The target was large ribosomal subunit protein uL24c from Cyanidiaceae.

Target sequence: MKNTIKKGNQVLVLSGNSKGQIGEVLVIDRKRKQLVVKGINQKTKHMKPKRQGEVGQIIRREYPIHMSQVRLWNG

Starting binder sequence: PLSEAELRRIRESLENASEAEIHRFYRENRERFDDILSDLFAFANQLGGEEGEDAMDVAVRLLMVFDEENQ

Folding the sequences together gives this model.
């Protein structure tokens, strides 16, 4: 019987560049079969300044991974 | 489905938007939001590169707002 992954559960990444990492599910997007996991698959985003003379910002954001790449971590 | 020009306009208007502006966009587009979100993810995946990453970032921000608004 397959357990349903829910927001707040921990998951283990089974494949890809983040294989072997464990993280807490932040968002579940069942329609698009993807999820966002805290600290996993982060990308650096350079936010452009909106006005001349202002300093742009650097942020890190978790990007979605496909549900097939993870499973529930019973930990 | 939204045209490429419409999707590009959405990405441009939201790419440096505040959290309040993202929430406003969700509320103003609630009826079509799920379609907009799906189209935007598809758009981002097709573009690739920096432009695709910019579009993906907007799509992710919208997804998170949707999740928060439907708690």
């Amino acid at each position: 019987m397959k357990n349903t992954i829910k927001k707040g559960n921990q998951v283990l990444v089974l494949s890809g560049n983040s294989k072997g990492q464990i993280g807490e599910v932040l968002v579940i997007d069942r329609k698009r079969k993807q999820l966002v996991v805290k600290g996993i698959n982060q990308k650096t985003k350079h936010m452009k300044p909106k006005r001349q003379g202002e300093v742009g910002q650097i942020i890190r954001r978790e990007y979605p991974i496909h549900m097939s790449q993870v499973r529930l971590w019973n930990g | 489905p939204l045209s490429e020009a419409e999707l590009r306009r959405i990405r441009e208007s939201l790419e440096n938007a505040s959290e309040a502006e993202i929430h406003r966009f969700y509320r103003e587009n609630r009826e079509r939001f799920d379609d907009i979100l799906s189209d935007l993810f598809a758009f981002a995946n097709q573009l690739g590169g920096e432009e695709g990453e910019d579009a993906m970032d907007v799509a992710v921000r919208l997804l998170m707002v949707f999740d928060e608004e439907n708690q």

All structures and binding effects described here were predicted by computation, and none was measured.

## Mutant 1: position 60

Val60→Phe, in the binder's fourth helix, was predicted to be deleterious. Valine had rested against target Arg61 and Pro64. The ring kept those contacts and reached target Val36, but binder Asp57 lost its packing against target Arg61. The extra bulk may have disturbed a close fit.

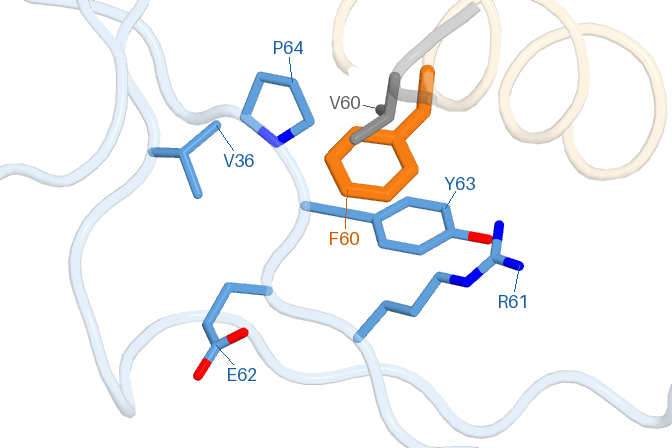
Val60→Phe near target Val36, Arg61 and Pro64, with the old side chain gray, the new one orange and target residues blue. Only one of the repeated predictions is pictured each time, with dashes for its possible hydrogen bonds; the text follows the consensus of the predictions, so the two can differ.

## Mutant 2: positions 37 and 38

With Leu37→Val and Ser38→Leu in helix 3, the modelled interface deteriorated severely, and no reliable binding mode emerged. Both original residues had engaged target Arg32, leucine by packing and serine by a hydrogen bond. Valine is shorter and leucine has no hydroxyl, so either mutation could have loosened that hold.

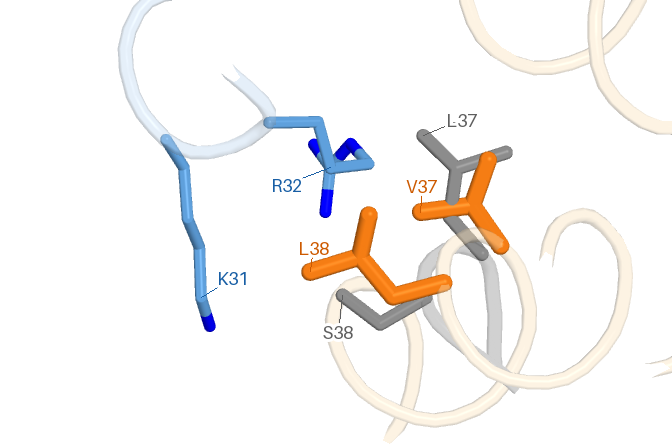
Leu37→Val and Ser38→Leu, overlaid on the earlier design's pose, with target Lys31 and Arg32.

## Mutant 3: positions 16 and 63

Asn16→Glu and Leu63→Asn together were expected to reduce affinity sharply. The binder could no longer be placed with confidence. Its loop residue Asn16 had lain against target Lys50, and Leu63 in helix 4 against target Val27 and Asp29. A polar amide is probably a poor cover for a valine, although the loop mutation may also have contributed.

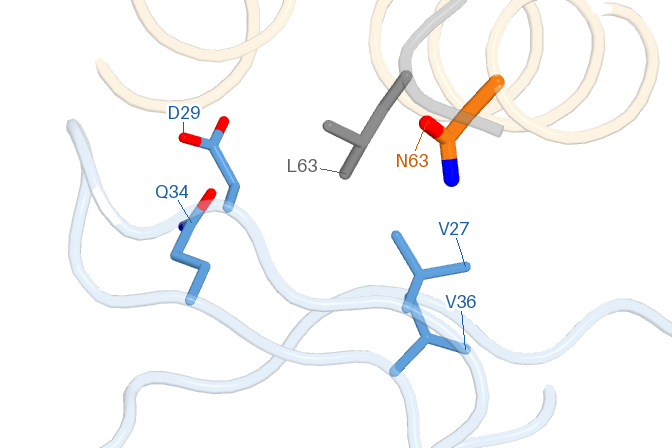
Leu63→Asn with target Val27, Asp29, Gln34 and Val36.

## Mutant 4: position 64

Met64→Phe, in helix 4, was predicted to be neutral. Methionine had contacted target Val27, while the ring spread over Leu26, Val27 and Val36. This hydrophobic strand surface accommodated an aromatic group, but the broader contact brought no clear gain, and the starting design remained the template.

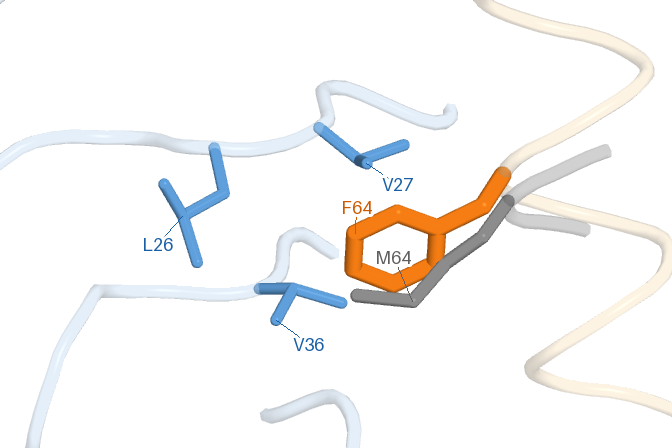
Met64→Phe with target Leu26, Val27 and Val36.

## Mutant 5: positions 41 and 44

Combining Phe41→Leu and Ala44→Ile in helix 3 was predicted to be strongly deleterious. No dependable docked arrangement was found. Phe41 had sat against target Arg32 and Pro64, whereas Ala44 had made no consistent target contact. Loss of the ring or crowding by isoleucine could have been responsible.

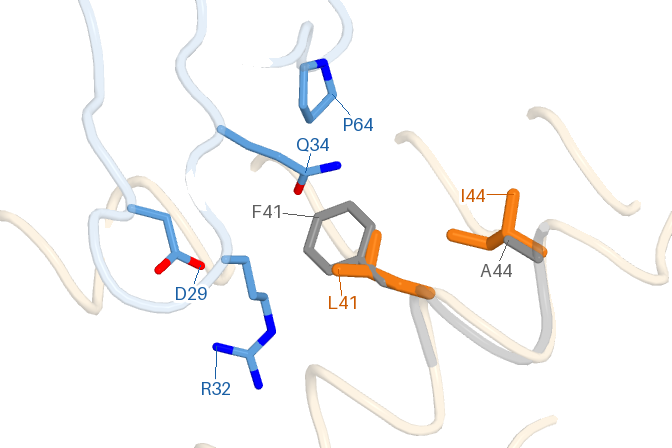
Phe41→Leu and Ala44→Ile with target Asp29, Arg32, Gln34 and Pro64.

## Mutant 6: position 33

The helix 3 mutation Phe33→Met improved the modelled interface, and this mutant became the template. Neither side chain made lasting contact with the target. Salt bridges appeared elsewhere, from binder Glu21 to target Lys50 and from binder Asp35 to target Lys31. The flexible methionine may have let the helices settle differently, but direct contacts did not explain the gain.

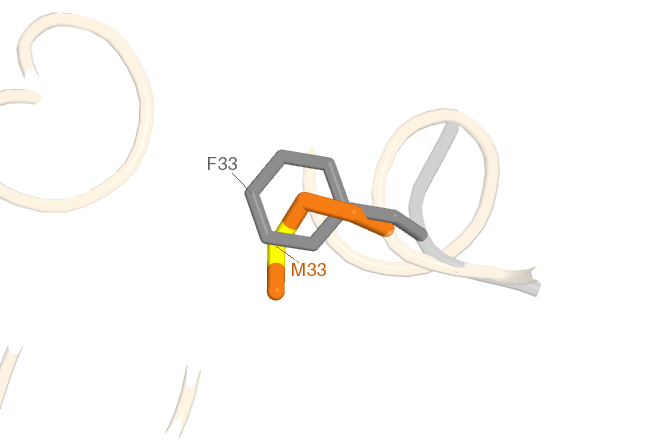
Phe33→Met, with no target residue close enough to be drawn.

## Mutant 7: position 53

Glu53→Lys, in helix 4, was expected to reduce affinity. Glutamate had only grazed target Tyr63, and lysine made similarly faint contact with Thr44, Lys45 and Tyr63. The new positive charge was probably unwelcome near target Lys43 and Lys45.

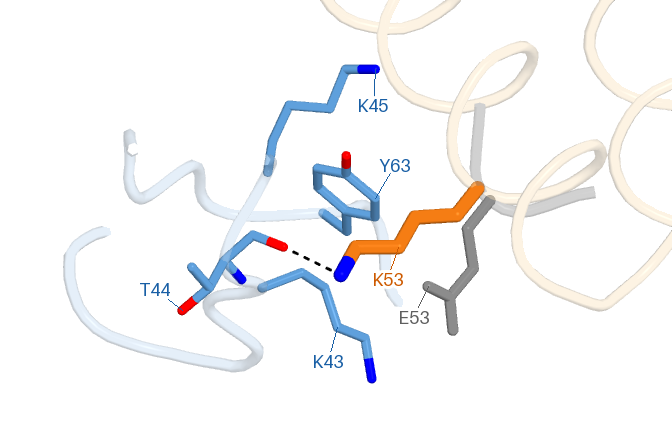
Glu53→Lys with target Lys43, Thr44, Lys45 and Tyr63.

## Mutant 8: position 4

Glu4→Asp left the modelled interface essentially unchanged and was not kept. This helix 1 position had no persistent target contact in either form, and the mutation preserved its charge.

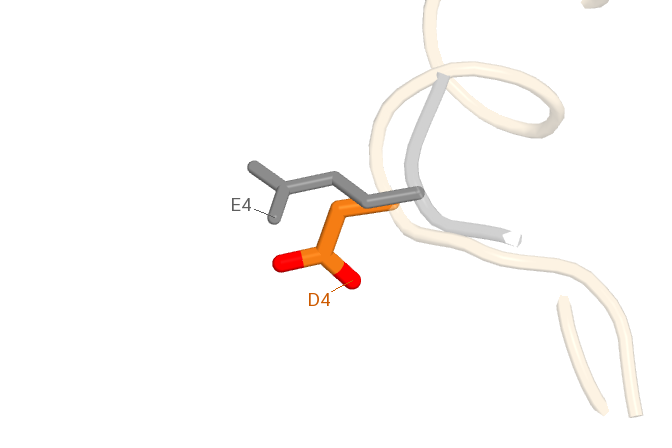
Glu4→Asp, with no target residue near enough to be shown.

## Mutant 9: position 17

The loop mutation Ala17→Val was predicted to be deleterious. Alanine had brushed target Met47 and Lys50, and valine brushed only Lys50. Binder Asn16 gained contact with Met47, but the binder lost the Glu21 salt bridge to Lys50, the Phe41 contact with Gln34 and the Asp57 hydrogen bond to Tyr63. A branched side chain may have shifted the loop and, with it, the binder's seating.

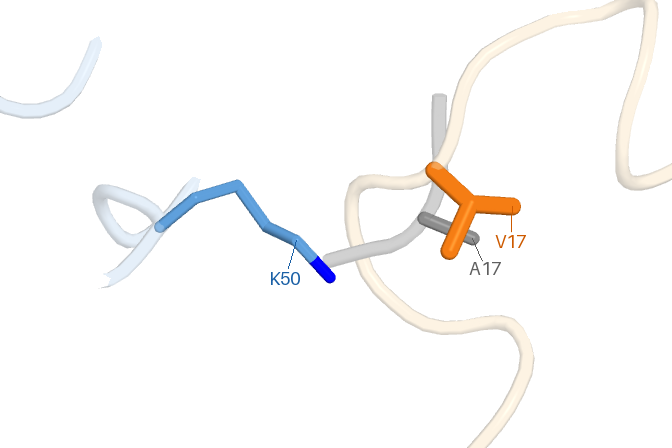
Ala17→Val beside target Lys50.

## Mutant 10: positions 15 and 64

Glu15→Ala and Met64→Phe together were expected to enhance affinity, and both entered the template. Position 15, in helix 1, stayed in marginal contact with target Lys45 and Met47. Phe64 added target Val36 to the existing Val27 contact. Binder Glu50 gained a salt bridge to target Lys48, while binder Val60 lost contact with target Arg61. The neutral prediction for Met64→Phe alone hinted at a role for alanine, but that came from an earlier template, and Glu15→Ala was never tried alone.

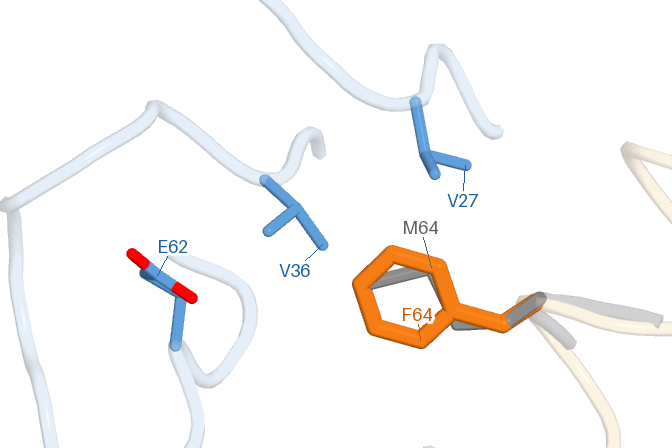
Met64→Phe with target Val27, Val36 and Glu62.

## Mutant 11: position 41

Phe41→Leu on its own made the modelled interface deteriorate markedly. The ring had pressed against target Arg32 and Pro64, whereas leucine only skimmed Asp29, Arg32 and Gln34. Binder Val60 regained target Arg61, but the Leu37 contact with target Arg32, the Glu50 bridge to target Lys48 and the Asp57 hydrogen bond to target Tyr63 disappeared. A broad, flat ring suits both arginine and proline, and hydrophobicity alone seemed insufficient. This mutation could also have accounted for the outcome of mutant 5.

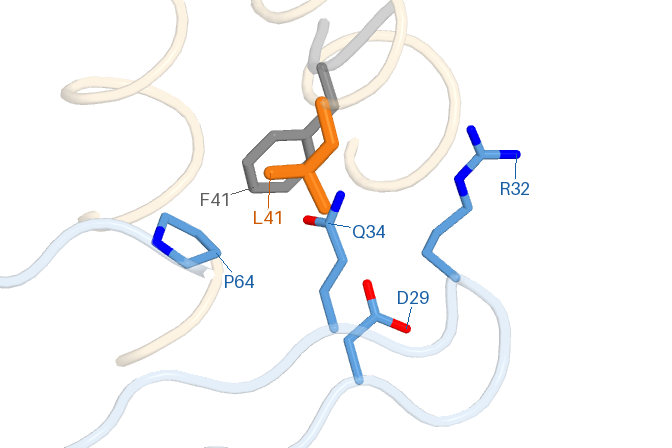
Phe41→Leu with target Asp29, Arg32, Gln34 and Pro64.

## Mutant 12: positions 15 and 54

A large drop in affinity was predicted for Ala15→Trp with Asp54→Trp. Trp15 settled against target Met47, as did binder Asn16, but Trp54 in helix 4 replaced a salt bridge to target Lys45 with a glancing contact. Binder Asn16 and Glu50 also lost their packing and salt bridge with target Lys48, and binder Asp57 its packing with target Tyr63. The added nonpolar contact apparently could not offset these losses, which could not be assigned to one mutation.

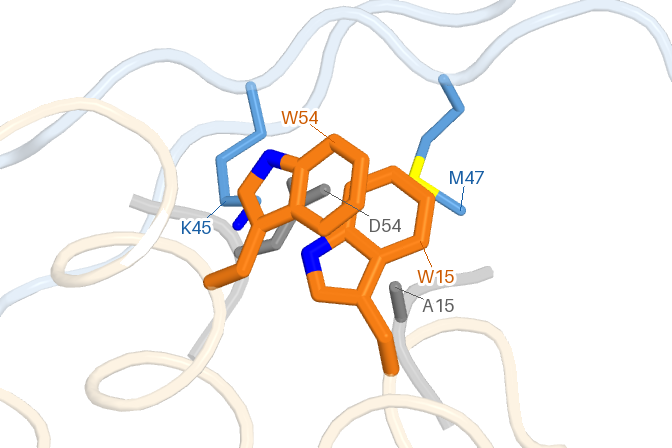
Ala15→Trp and Asp54→Trp with target Lys45 and Met47.

## Mutant 13: positions 38 and 61

Ser38→Trp paired with Arg61→Asp was predicted to be highly deleterious. The model gave no trustworthy placement for the binder. Binder Arg61 had lain against the target's own Arg61 despite their like charges, so aspartate might have seemed a natural partner. However, it shortened that side chain, while tryptophan replaced the small serine hydrogen-bonded to target Arg32. Either could have caused the loss, although mutant 2 had also lost its pose with a larger residue at position 38.

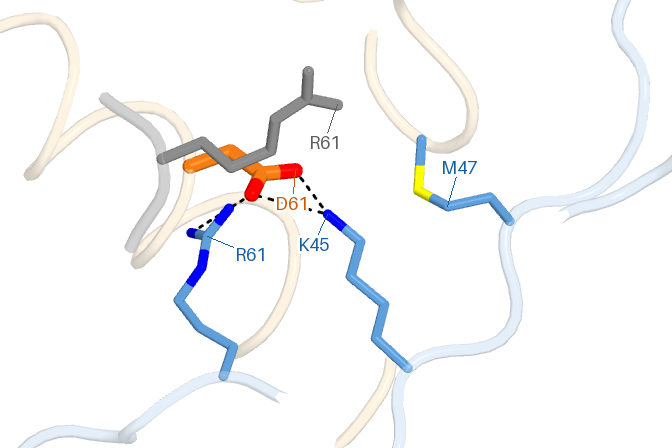
Arg61→Asp in the binder, with target Lys45, Met47 and Arg61.

## Mutant 14: positions 17 and 57

The modelled interface deteriorated greatly with Ala17→Arg and Asp57→Gln. Position 17 still made only slight contact with target Met47. Asp57, in helix 4, had formed a salt bridge to target Arg61, hydrogen-bonded to Tyr63 and nestled against Lys45 and Tyr63. Glutamine kept only the Lys45 contact. Binder Phe64 replaced binder Arg61 as a contact for target Arg61. Losing the carboxylate was a plausible cause, though the larger, positive loop residue may have added to it.

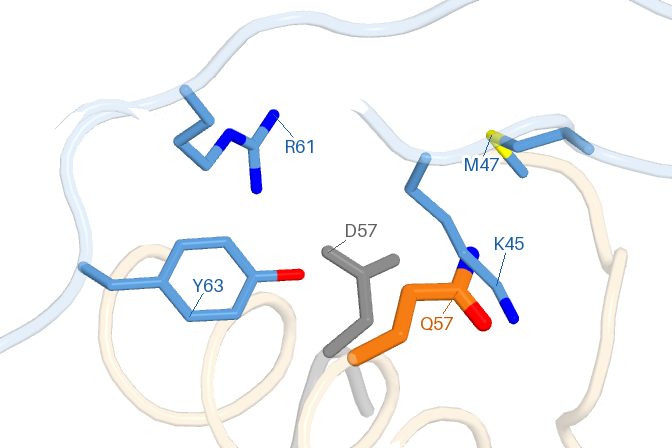
Asp57→Gln with target Lys45, Met47, Arg61 and Tyr63.

## Mutant 15: positions 53 and 64

Glu53→Leu with Phe64→Tyr was predicted to be beneficial, and the pair was carried into the template. Where glutamate had scarcely reached target Tyr63, leucine lay against Lys43, Lys45 and Tyr63, presumably using the ring and the lysines' hydrocarbon stems as a nonpolar surface. Tyr64 kept target Val27 and exchanged Val36 for Leu26. Binder Ala15 also gained a backbone hydrogen bond to target Lys45. The two mutations' contributions were not separated.

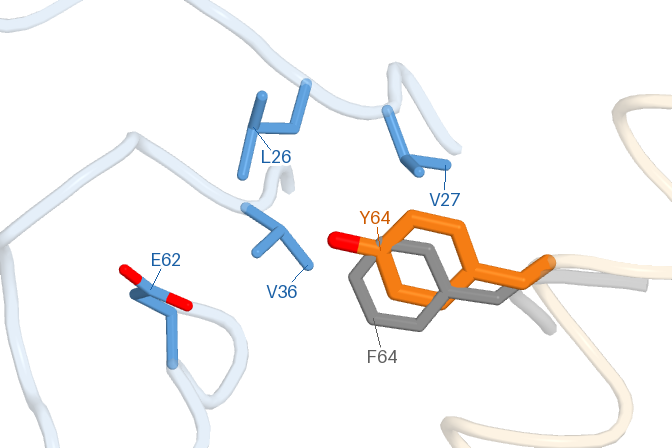
Phe64→Tyr with target Leu26, Val27, Val36 and Glu62.

## Mutant 16: positions 57 and 61

Asp57→Glu and Arg61→Trp were expected to reduce affinity substantially. Glutamate preserved the salt bridge to target Arg61 but lost both the packing and the hydrogen bond with Tyr63. Trp61 maintained contact with target Arg61 without the charge repulsion. Farther away, binder Ala15 and Asn16 lost their hydrogen bonds to target Lys45 and Lys48. Aspartate's length may therefore have mattered as well as its charge, although the bulky tryptophan could equally have displaced the binder.

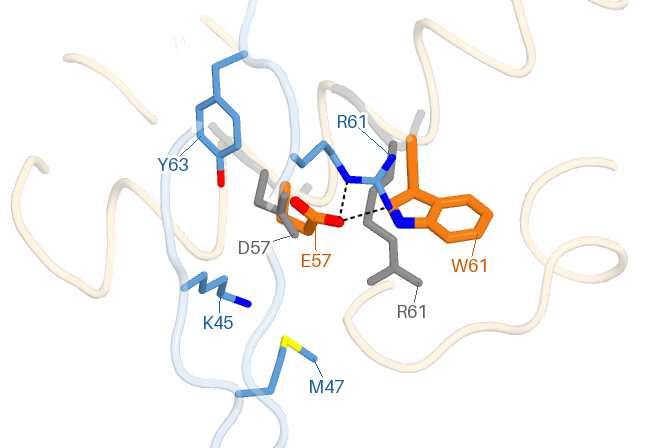
Asp57→Glu and Arg61→Trp in the binder, with target Lys45, Met47, Arg61 and Tyr63.

## What the predictions favored

Mutant 15 was the best design overall, carrying Glu15→Ala, Phe33→Met, Glu53→Leu and Met64→Tyr relative to the start. Its interface was modelled with confidence and was predicted to be far better than the original.

Final binder sequence: PLSEAELRRIRESLANASEAEIHRFYRENRERMDDILSDLFAFANQLGGEEGLDAMDVAVRLLYVFDEENQ

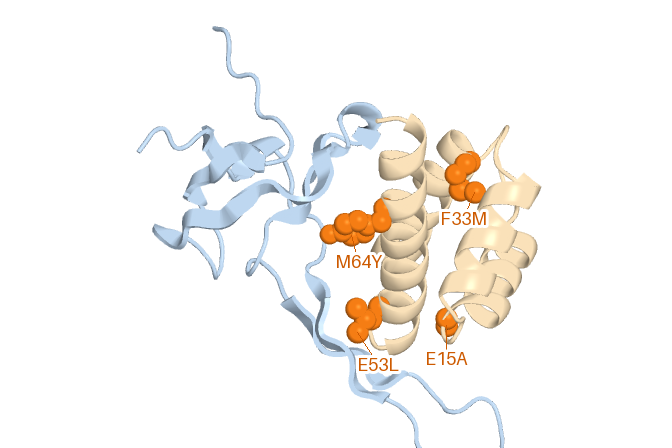
The final complex, with the target pale blue, the binder pale orange and side chains that differ from the start shown as orange spheres.

The predictions favored acidic residues around a set of well-fitted nonpolar contacts on this basic target. In binder helix 3, the clearest preference was for the Phe41 ring against target Arg32 and Pro64. Leu37 and the small, polar Ser38 also held Arg32, while binder Asp34 and Asp35 paired with target Lys31.

In helix 4, the favored arrangement had Asp57 joining target Arg61 and Tyr63, with binder Glu50, Asp54 and Asp67 meeting target Lys48, Lys45 and Lys7, respectively. Binder Leu53, Met56 and the compact Val60 covered target Tyr63, and Leu63 and an aromatic residue at 64 covered target Val27. Elsewhere in the binder, Ala15, Asn16 and Glu21 held the target's Lys45–Lys50 stretch, and Met33 was preferred to phenylalanine, apparently for indirect reasons.

Single mutations argued against leucine at binder position 41, lysine at 53, phenylalanine at 60 and valine at 17. Paired mutations gave less certain grounds to avoid enlarging Ser38, making Leu63 polar, or replacing Asp54, Asp57 or Arg61. Neither extra bulk nor removal of a like-charge contact was in itself a reliable route to a better modelled interface.